Designing a Minibinder for a Clostridium Cupin

The target is a Cupin 2 conserved barrel domain protein from Clostridium. Its site combines strand residues, some charged and some hydrophobic, with loops that present arginine, phenylalanine and a stretch rich in proline and histidine.

Target sequence: MQLVRISDHQVYSDDRFVKKDMINEEKALMFMLNLKPGQEIPPHTHGERGLIIYVVSGSGTLSVSNKTEKIAVGDAIYCSGNELFSMKNTSEGNLSCFASLTK

The starting binder, 83 residues long: GERELLIKGMKTMKEVAEKIGNEKVKKFYAKEYEEAKNMDLNELKSAFMGDHAKLSKEAEKIGSEELMKELAKIFKEAQKILF

Co-folded model of the target and the binder:
Amino acid sequence: MQLVRISDHQVYSDDRFVKKDMINEEKALMFMLNLKPGQEIPPHTHGERGLIIYVVSGSGTLSVSNKTEKIAVGDAIYCSGNELFSMKNTSEGNLSCFASLTK
Amino acid sequence: GERELLIKGMKTMKEVAEKIGNEKVKKFYAKEYEEAKNMDLNELKSAFMGDHAKLSKEAEKIGSEELMKELAKIFKEAQKILF
């Protein structure tokens, strides 16, 4: 069993978004995506792994392929590994998401 | 390994920035390359992704297909490491 405290991994940078690794297992990668206002994660794919995102705090926008959605605390999102994913903190506060790449 | 490949890509981005000829872009990427040497791997991955996206937009603005191809090549080489 591996226990992580999400609050220990809500770390931000003035220079760029933060990908904070938490658990790295063959079947599942678990990490935080932490964005100050205006920061973005550029479009990319994840190959064979599906992406699960849960908004821990804050709000912003998320794009999967041709669809853009507003996201806020409590929202959960899944996208397949071959879908083009991006995210931007379009709010005035910090955005923090739990993320997992699974097979 | 992974760190050396990403640092090599940051050096290529510095060189591309020099060819673009915008003084602010040139200074930013020179600074980013020097700072990359002291970043841990997770910070380096985030910096690589963000810096690559920004420089690709700059290359597109000047219409340089050659520079865009160079940038696409280094991203493809790094893709397995970034995730």

The binder's helix 3 makes most of the initial contacts. Its N42 hydrogen-bonds to target D21, S46 and A47 lie against target R16, and M49 and A53 rest on target P42. Binder E32 and E43 form salt bridges with target R16, as binder K57 does with target E40. The binder's terminal F83 meets target H44 and H46.

All structures and binding outcomes here are computed, and none has been tested by experiment. Swaps always refer to the binder.

1. Problem: Do T12I, E70K and Q79E together help or hurt? Solution: They are predicted to hurt. T12 in helix 1 and E70 in helix 4 have no stable target contact, and Q79 only grazes target T45. The variant cannot be reliably placed on the target, and no single swap can be blamed.

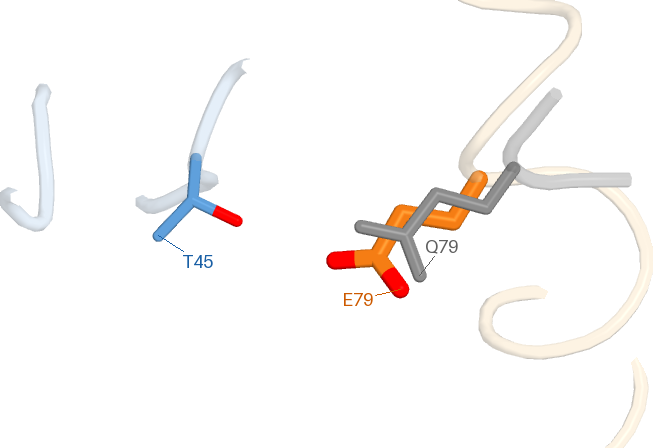
Q79E beside target T45, with the old side chain in gray, the new one in orange and the target in blue. Throughout, dashed lines are the polar contacts of just the one model drawn; the text counts only contacts that most of the models share.

2. Problem: Is the S46I variant a worse binder than the starting design? Solution: Yes, it is predicted to be worse. Serine fits against target R16 and F17, whereas isoleucine leaves the binding arrangement uncertain. Its branched side chain may be too bulky here.

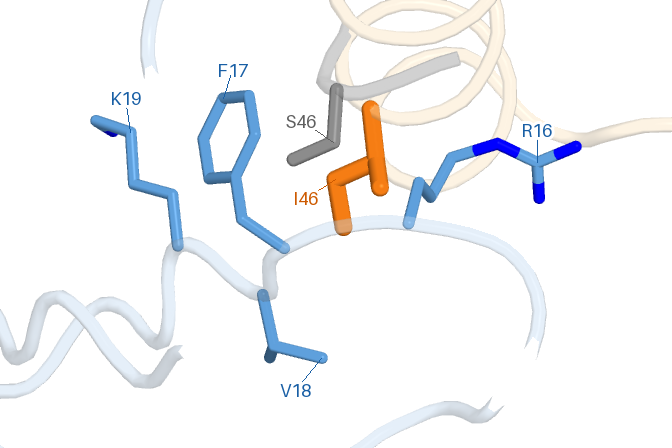
S46I with target R16, F17, V18 and K19.

3. Problem: Does combining E43D, G50V and Q79E improve, impair or maintain binding? Solution: It is predicted to improve it greatly. D43 keeps the salt bridge to target R16. V50 covers target F17 and P42, where glycine offers no side chain, and E79 hydrogen-bonds to target T45. Binder F83 also reaches target K19 and L101. Filling a hydrophobic gap is a plausible explanation, but no swap is isolated. All three carry forward into the best design so far.

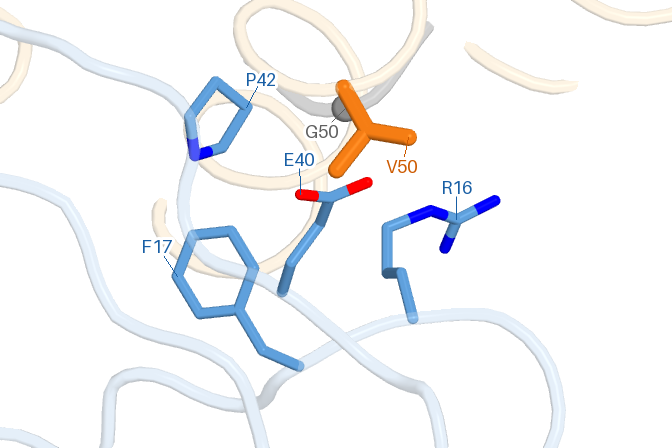
G50V with target R16, F17, E40 and P42.

4. Problem: What is the likely effect of F83W? Solution: No real change is predicted, so F83 stays. Tryptophan keeps the existing contacts, adds target F31, L33 and I41, and hydrogen-bonds to target H44. The larger ring seems to fit, yet touching more residues brings no evident advantage.

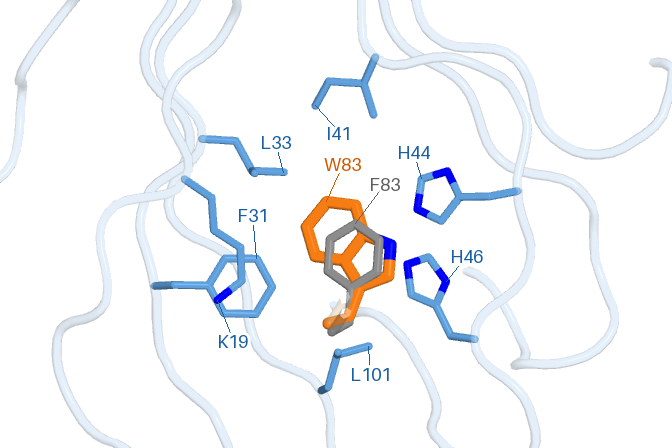
F83W among target K19, F31, L33, I41, H44, H46 and L101.

5. Problem: What is your verdict on G63D: a help, a hindrance or neither? Solution: Neither, the prediction says, and G63 stays. This loop position does not engage the target with either residue, which probably explains why the added charge matters little.

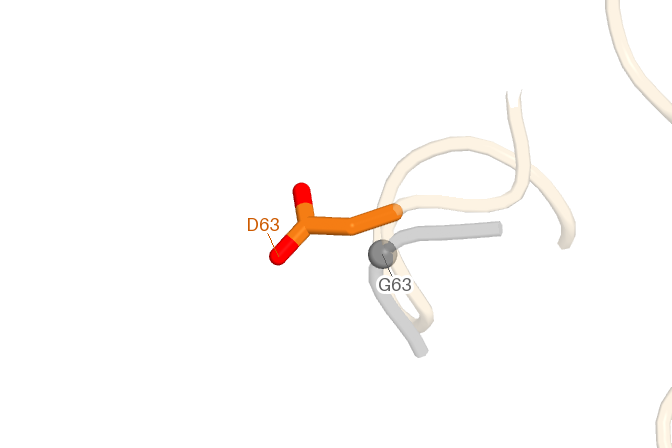
G63D, with no target residue close enough to draw.

6. Problem: Do S46Q, V50W and E79L together help or hurt? Solution: They are predicted to hurt badly, and no dependable complex emerges. Binder S46 and V50 both lie against target F17, with S46 hydrogen-bonded to its backbone, so larger residues may crowd that loop. Leucine also cannot supply glutamate's hydrogen bond to target T45. These possible costs cannot be separated.

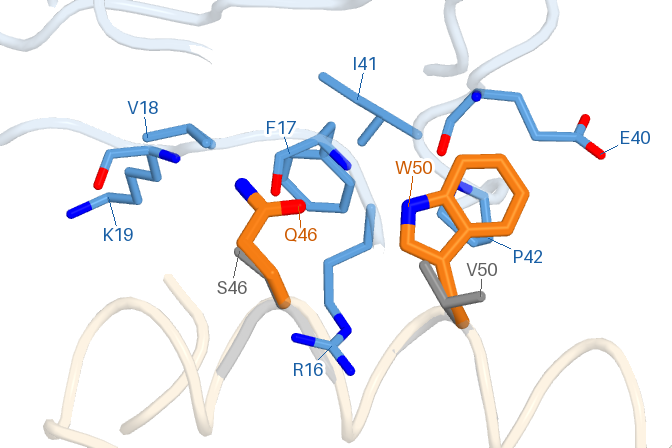
V50W and S46Q laid onto the earlier design's pose, near target R16, F17 and P42.

7. Problem: Is the D40E variant a worse binder than the best design so far? Solution: No, it is predicted to be better, and the swap carries forward. Neither acid at this binder loop position holds a target contact, and binder F83 loses touch with target L101. The contacts do not explain the gain.

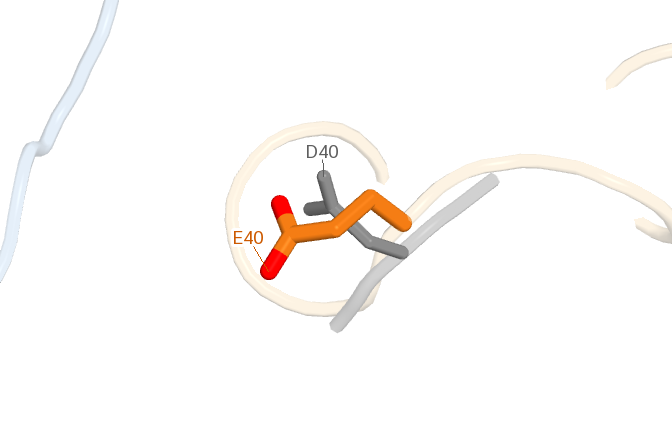
D40E, with no target residue near enough to show.

8. Problem: Does N42Q improve, impair or maintain binding? Solution: It is expected to impair it. Asparagine hydrogen-bonds to target K19 and D21, while glutamine merely brushes them, and binder F83 loses target K19 and F31. Both side chains end in an amide, so the extra length probably puts that group out of position.

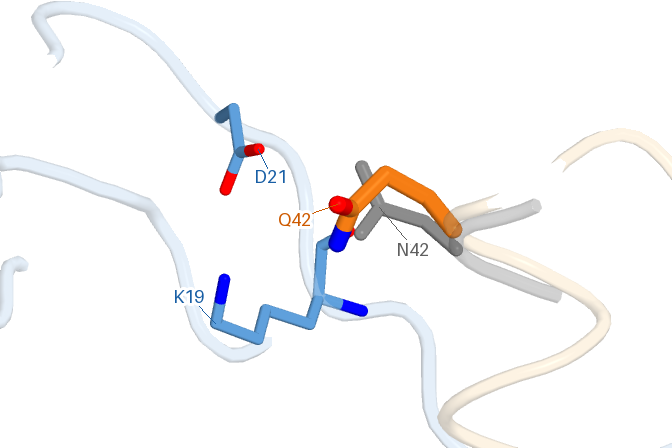
N42Q with target K19 and D21.

9. Problem: What is F75Y likely to do? Solution: Predicted binding stays about the same, and F75 remains. In helix 4, phenylalanine rests on target H44, whereas tyrosine only skims target P43 and H44. The added hydroxyl finds no evident partner.

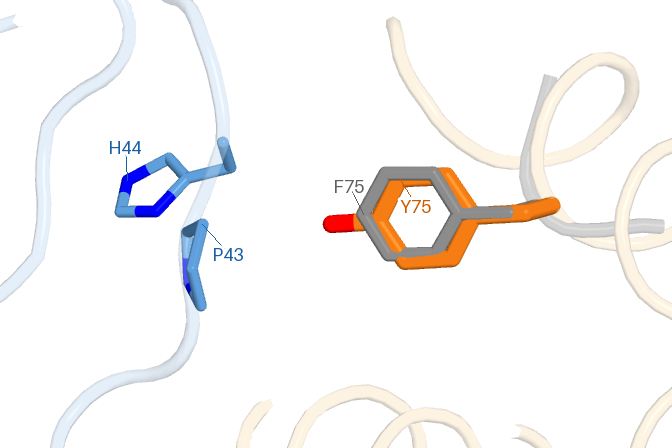
F75Y with target P43 and H44.

10. Problem: Is E79G a help, a hindrance or neither? Solution: Neither, as modelled, so E79 stays. In the best design so far, this glutamate only grazes target T45, and glycine gives up even that. So light a contact apparently contributes little.

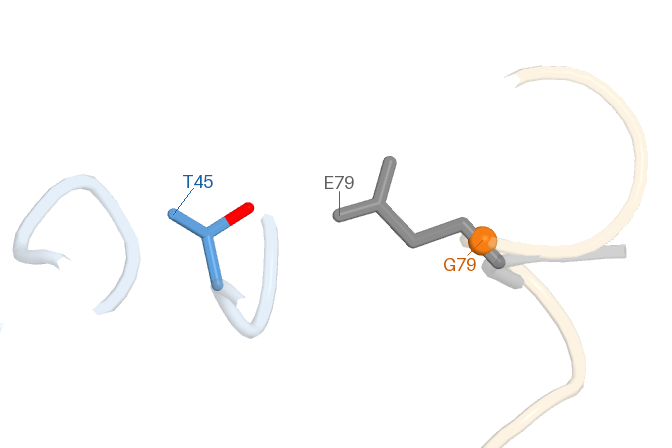
E79G beside target T45.

11. Problem: Do D43Q, F75Y and E79D together help or hurt? Solution: They are predicted to do neither, and none is kept. Neutral Q43 trades the salt bridge with target R16 for a faint contact, Y75 skims target P43 and H44, and the shorter D79 leaves target T45. Why these losses cost so little is unclear.

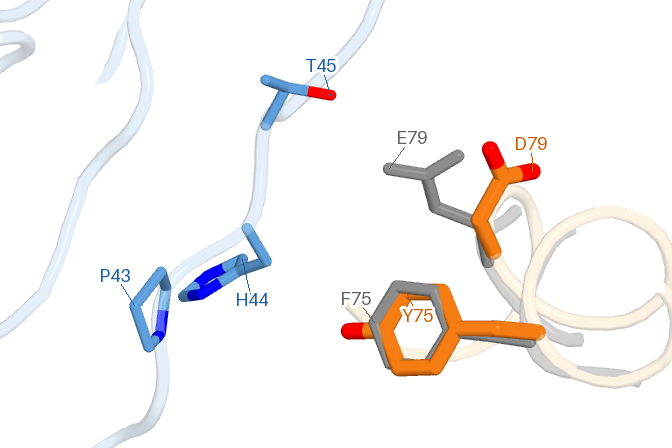
F75Y and E79D with target P43, H44 and T45.

12. Problem: Does the M49Q variant bind worse than the best design so far? Solution: Yes, according to the prediction. Methionine spans target P42 and H44, while glutamine keeps only P42. Binder N42 loses its hydrogen bond to target K19, binder F83 loses target K19 and F31, and binder K45 approaches the similarly charged K19. A flexible nonpolar side chain probably suits the proline and histidine rings better than an amide does.

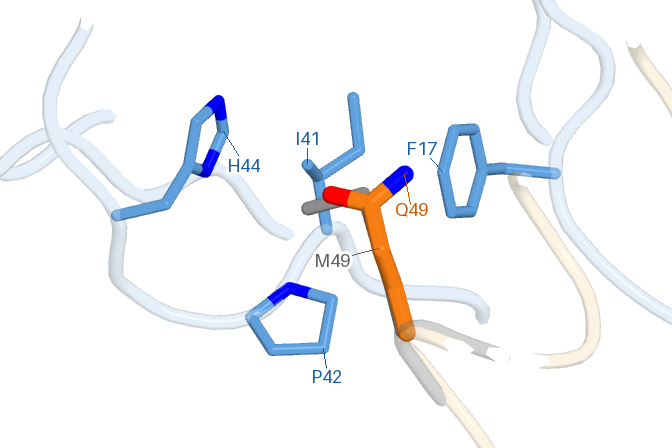
M49Q with target F17, I41, P42 and H44.

13. Problem: Would V50M improve, impair or maintain binding? Solution: It is predicted to impair it severely. Methionine still contacts target F17 and P42, but binder E32 loses its salt bridge to target R16, and binder N42 its hydrogen bonds to target K19 and D21. Binder K45 now pairs with D21 while sitting near the positive K19. The longer side chain may shift the helix, disturbing contacts some distance away.

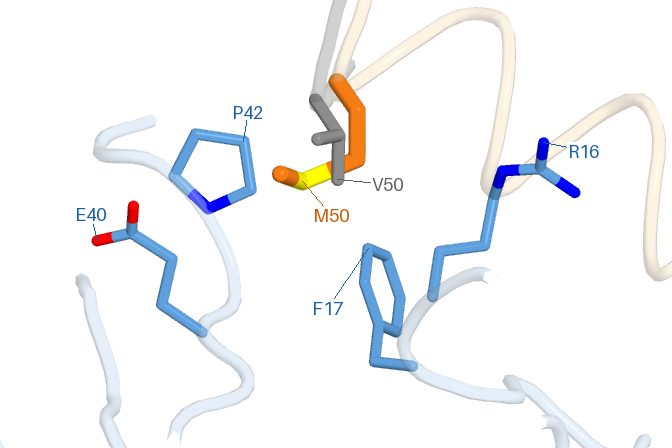
V50M with target R16, F17, E40 and P42.

14. Problem: What is the likely effect of E32W, M39D and F83W together? Solution: A large loss in predicted binding. W32 cannot keep helix 2's salt bridge to target R16, and loop residue D39 loses methionine's slight contact there. W83 again reaches widely. Binder D51 replaces D43 in pairing with target R16, and binder N42 loses its hydrogen bonds. Since F83W alone is neutral in an earlier design, suspicion falls on the other swaps or the combination.

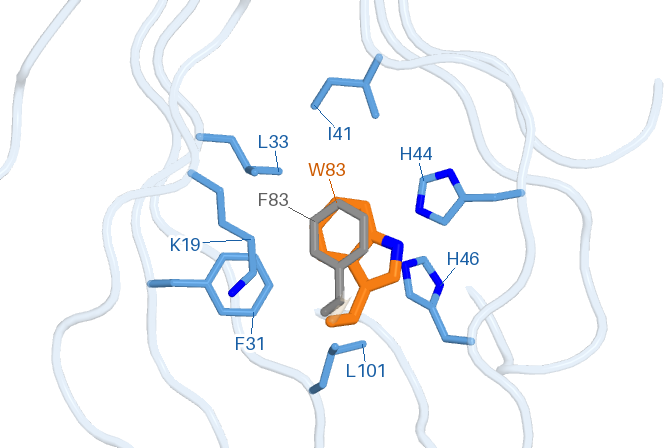
F83W with target K19, F31, L33, I41, H44, H46 and L101.

15. Problem: Would you call S46F a help, a hindrance or neither? Solution: A major hindrance is predicted, with no trustworthy placement on the target. Phenylalanine lacks serine's hydroxyl for bonding to the backbone of target F17, and its ring probably finds too little room beside target R16.

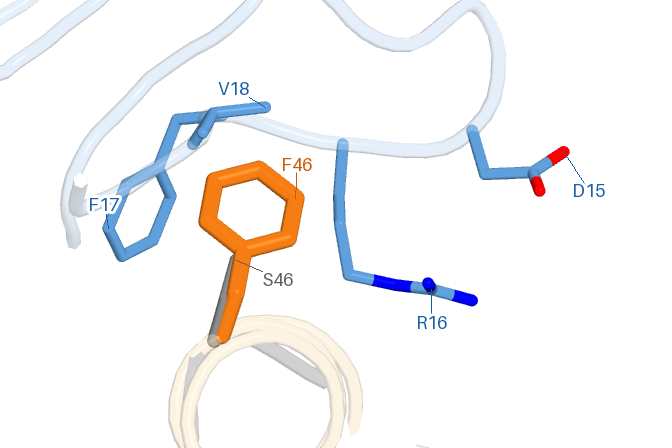
S46F laid onto the earlier design's pose, with target D15, R16, F17 and V18.

16. Problem: Does S46G help or hurt? Solution: It is predicted to hurt greatly, again leaving the complex uncertain. Glycine cannot crowd target R16 or F17, so bulk alone does not explain this position. Serine probably supplies both a close fit and a hydrogen bond, and glycine may also loosen the helix.

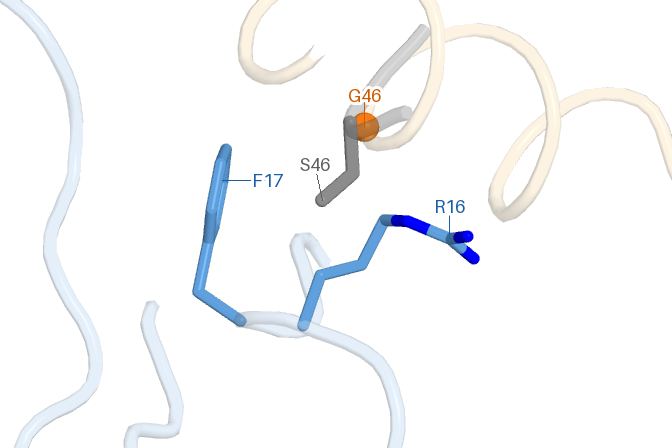
S46G with target R16 and F17.

17. Problem: Is the I81F variant worse at binding than the best design so far? Solution: No, it is computed to be better, and the swap carries forward. Neither residue at this helix 4 position holds a target contact, but binder E79 gains a hydrogen bond to the backbone of target T45. The ring may act indirectly, adjusting how the helix end sits.

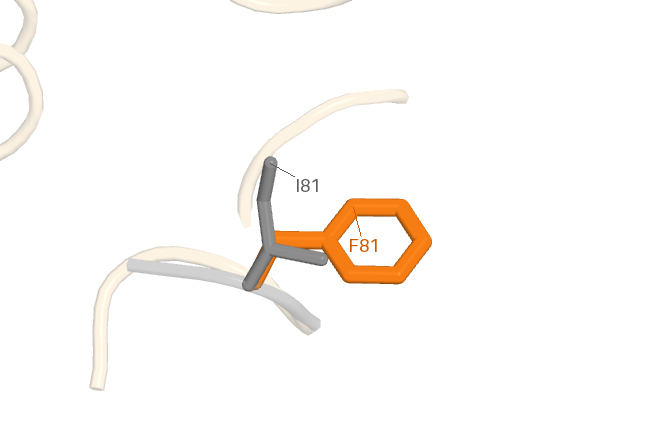
I81F, with no target residue within drawing distance.

18. Problem: Do N42E, S46N and G63N together improve, impair or maintain binding? Solution: They are expected to impair it sharply. E42 gives up asparagine's hydrogen bonds and puts negative charge beside target D21. N46 still touches target R16 and F17 but lacks the backbone hydrogen bond, while N63 stays clear of the target. Binder M49, F75 and E79 also lose contacts. Repulsion and lost hydrogen bonds are plausible causes, though their shares are unknown.

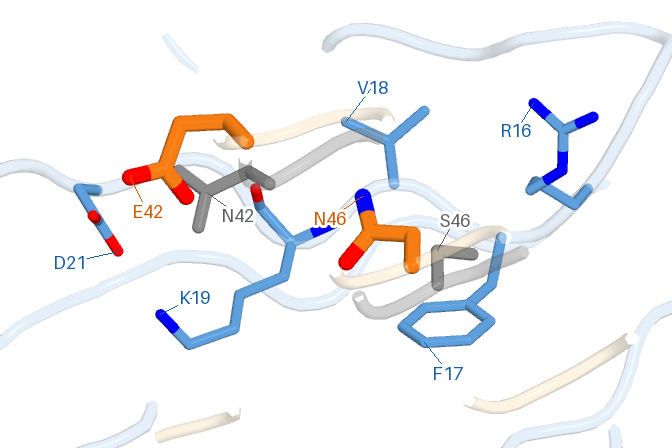
S46N and N42E with target R16, F17, V18, K19 and D21.

19. Problem: What is the likely effect of F75Y on the best design so far? Solution: A loss in predicted binding. Tyrosine again loosens the contact with target H44, and now binder E79 also loses its hydrogen bonds to target T45. The same swap is neutral before I81F, perhaps because that earlier design has no such bonds to lose.

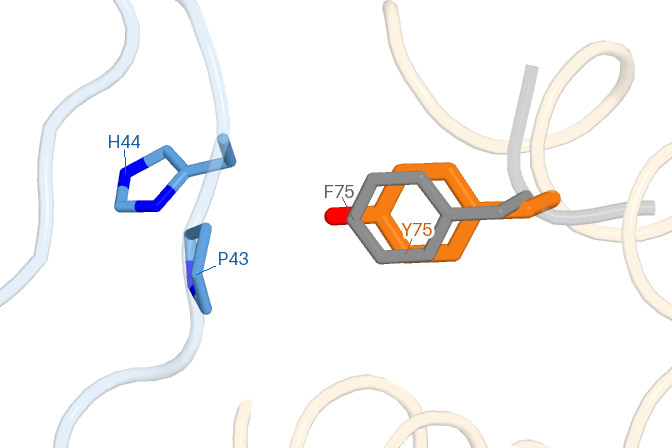
F75Y beside target P43 and H44.

The best design overall is variant 17, which carries D40E, E43D, G50V, Q79E and I81F. It is predicted to bind far better than the start, and its interface is modelled with confidence.

Final sequence: GERELLIKGMKTMKEVAEKIGNEKVKKFYAKEYEEAKNMELNDLKSAFMVDHAKLSKEAEKIGSEELMKELAKIFKEAEKFLF

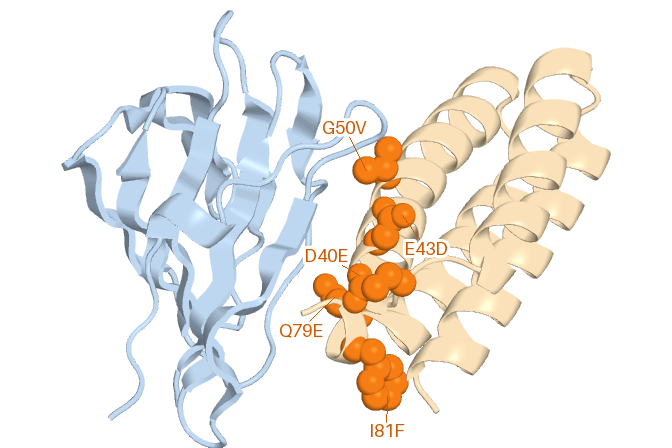
The final complex, with the target in pale blue, the binder in pale orange and side chains that differ from the start as orange spheres.

What, then, does this target want? The predictions favor a closely fitted helix 3. That means asparagine at binder position 42 to hydrogen-bond with target K19 and D21, serine at 46 for the backbone of target F17, methionine at 49 across target P42 and H44, and a compact hydrophobic valine at 50 against target F17.

Around that core, the favored design sets acids at 32 and 43 against target R16, phenylalanine at 75 on target H44, and glutamate at 79 by target T45, although 43 and 79 tolerate changes in an earlier design. Position 83 accepts phenylalanine or tryptophan beside target H44 and H46. Binder E40 and F81 improve predicted binding without steady target contacts of their own.

The predictions argue against enlarging or removing the side chain at 46, lengthening those at 42 and 50, making 49 polar, and using tyrosine at 75 once F81 is present. Less certainly, since the evidence comes from combined swaps, they also discourage an acid at 42 and the loss of the acid at 32.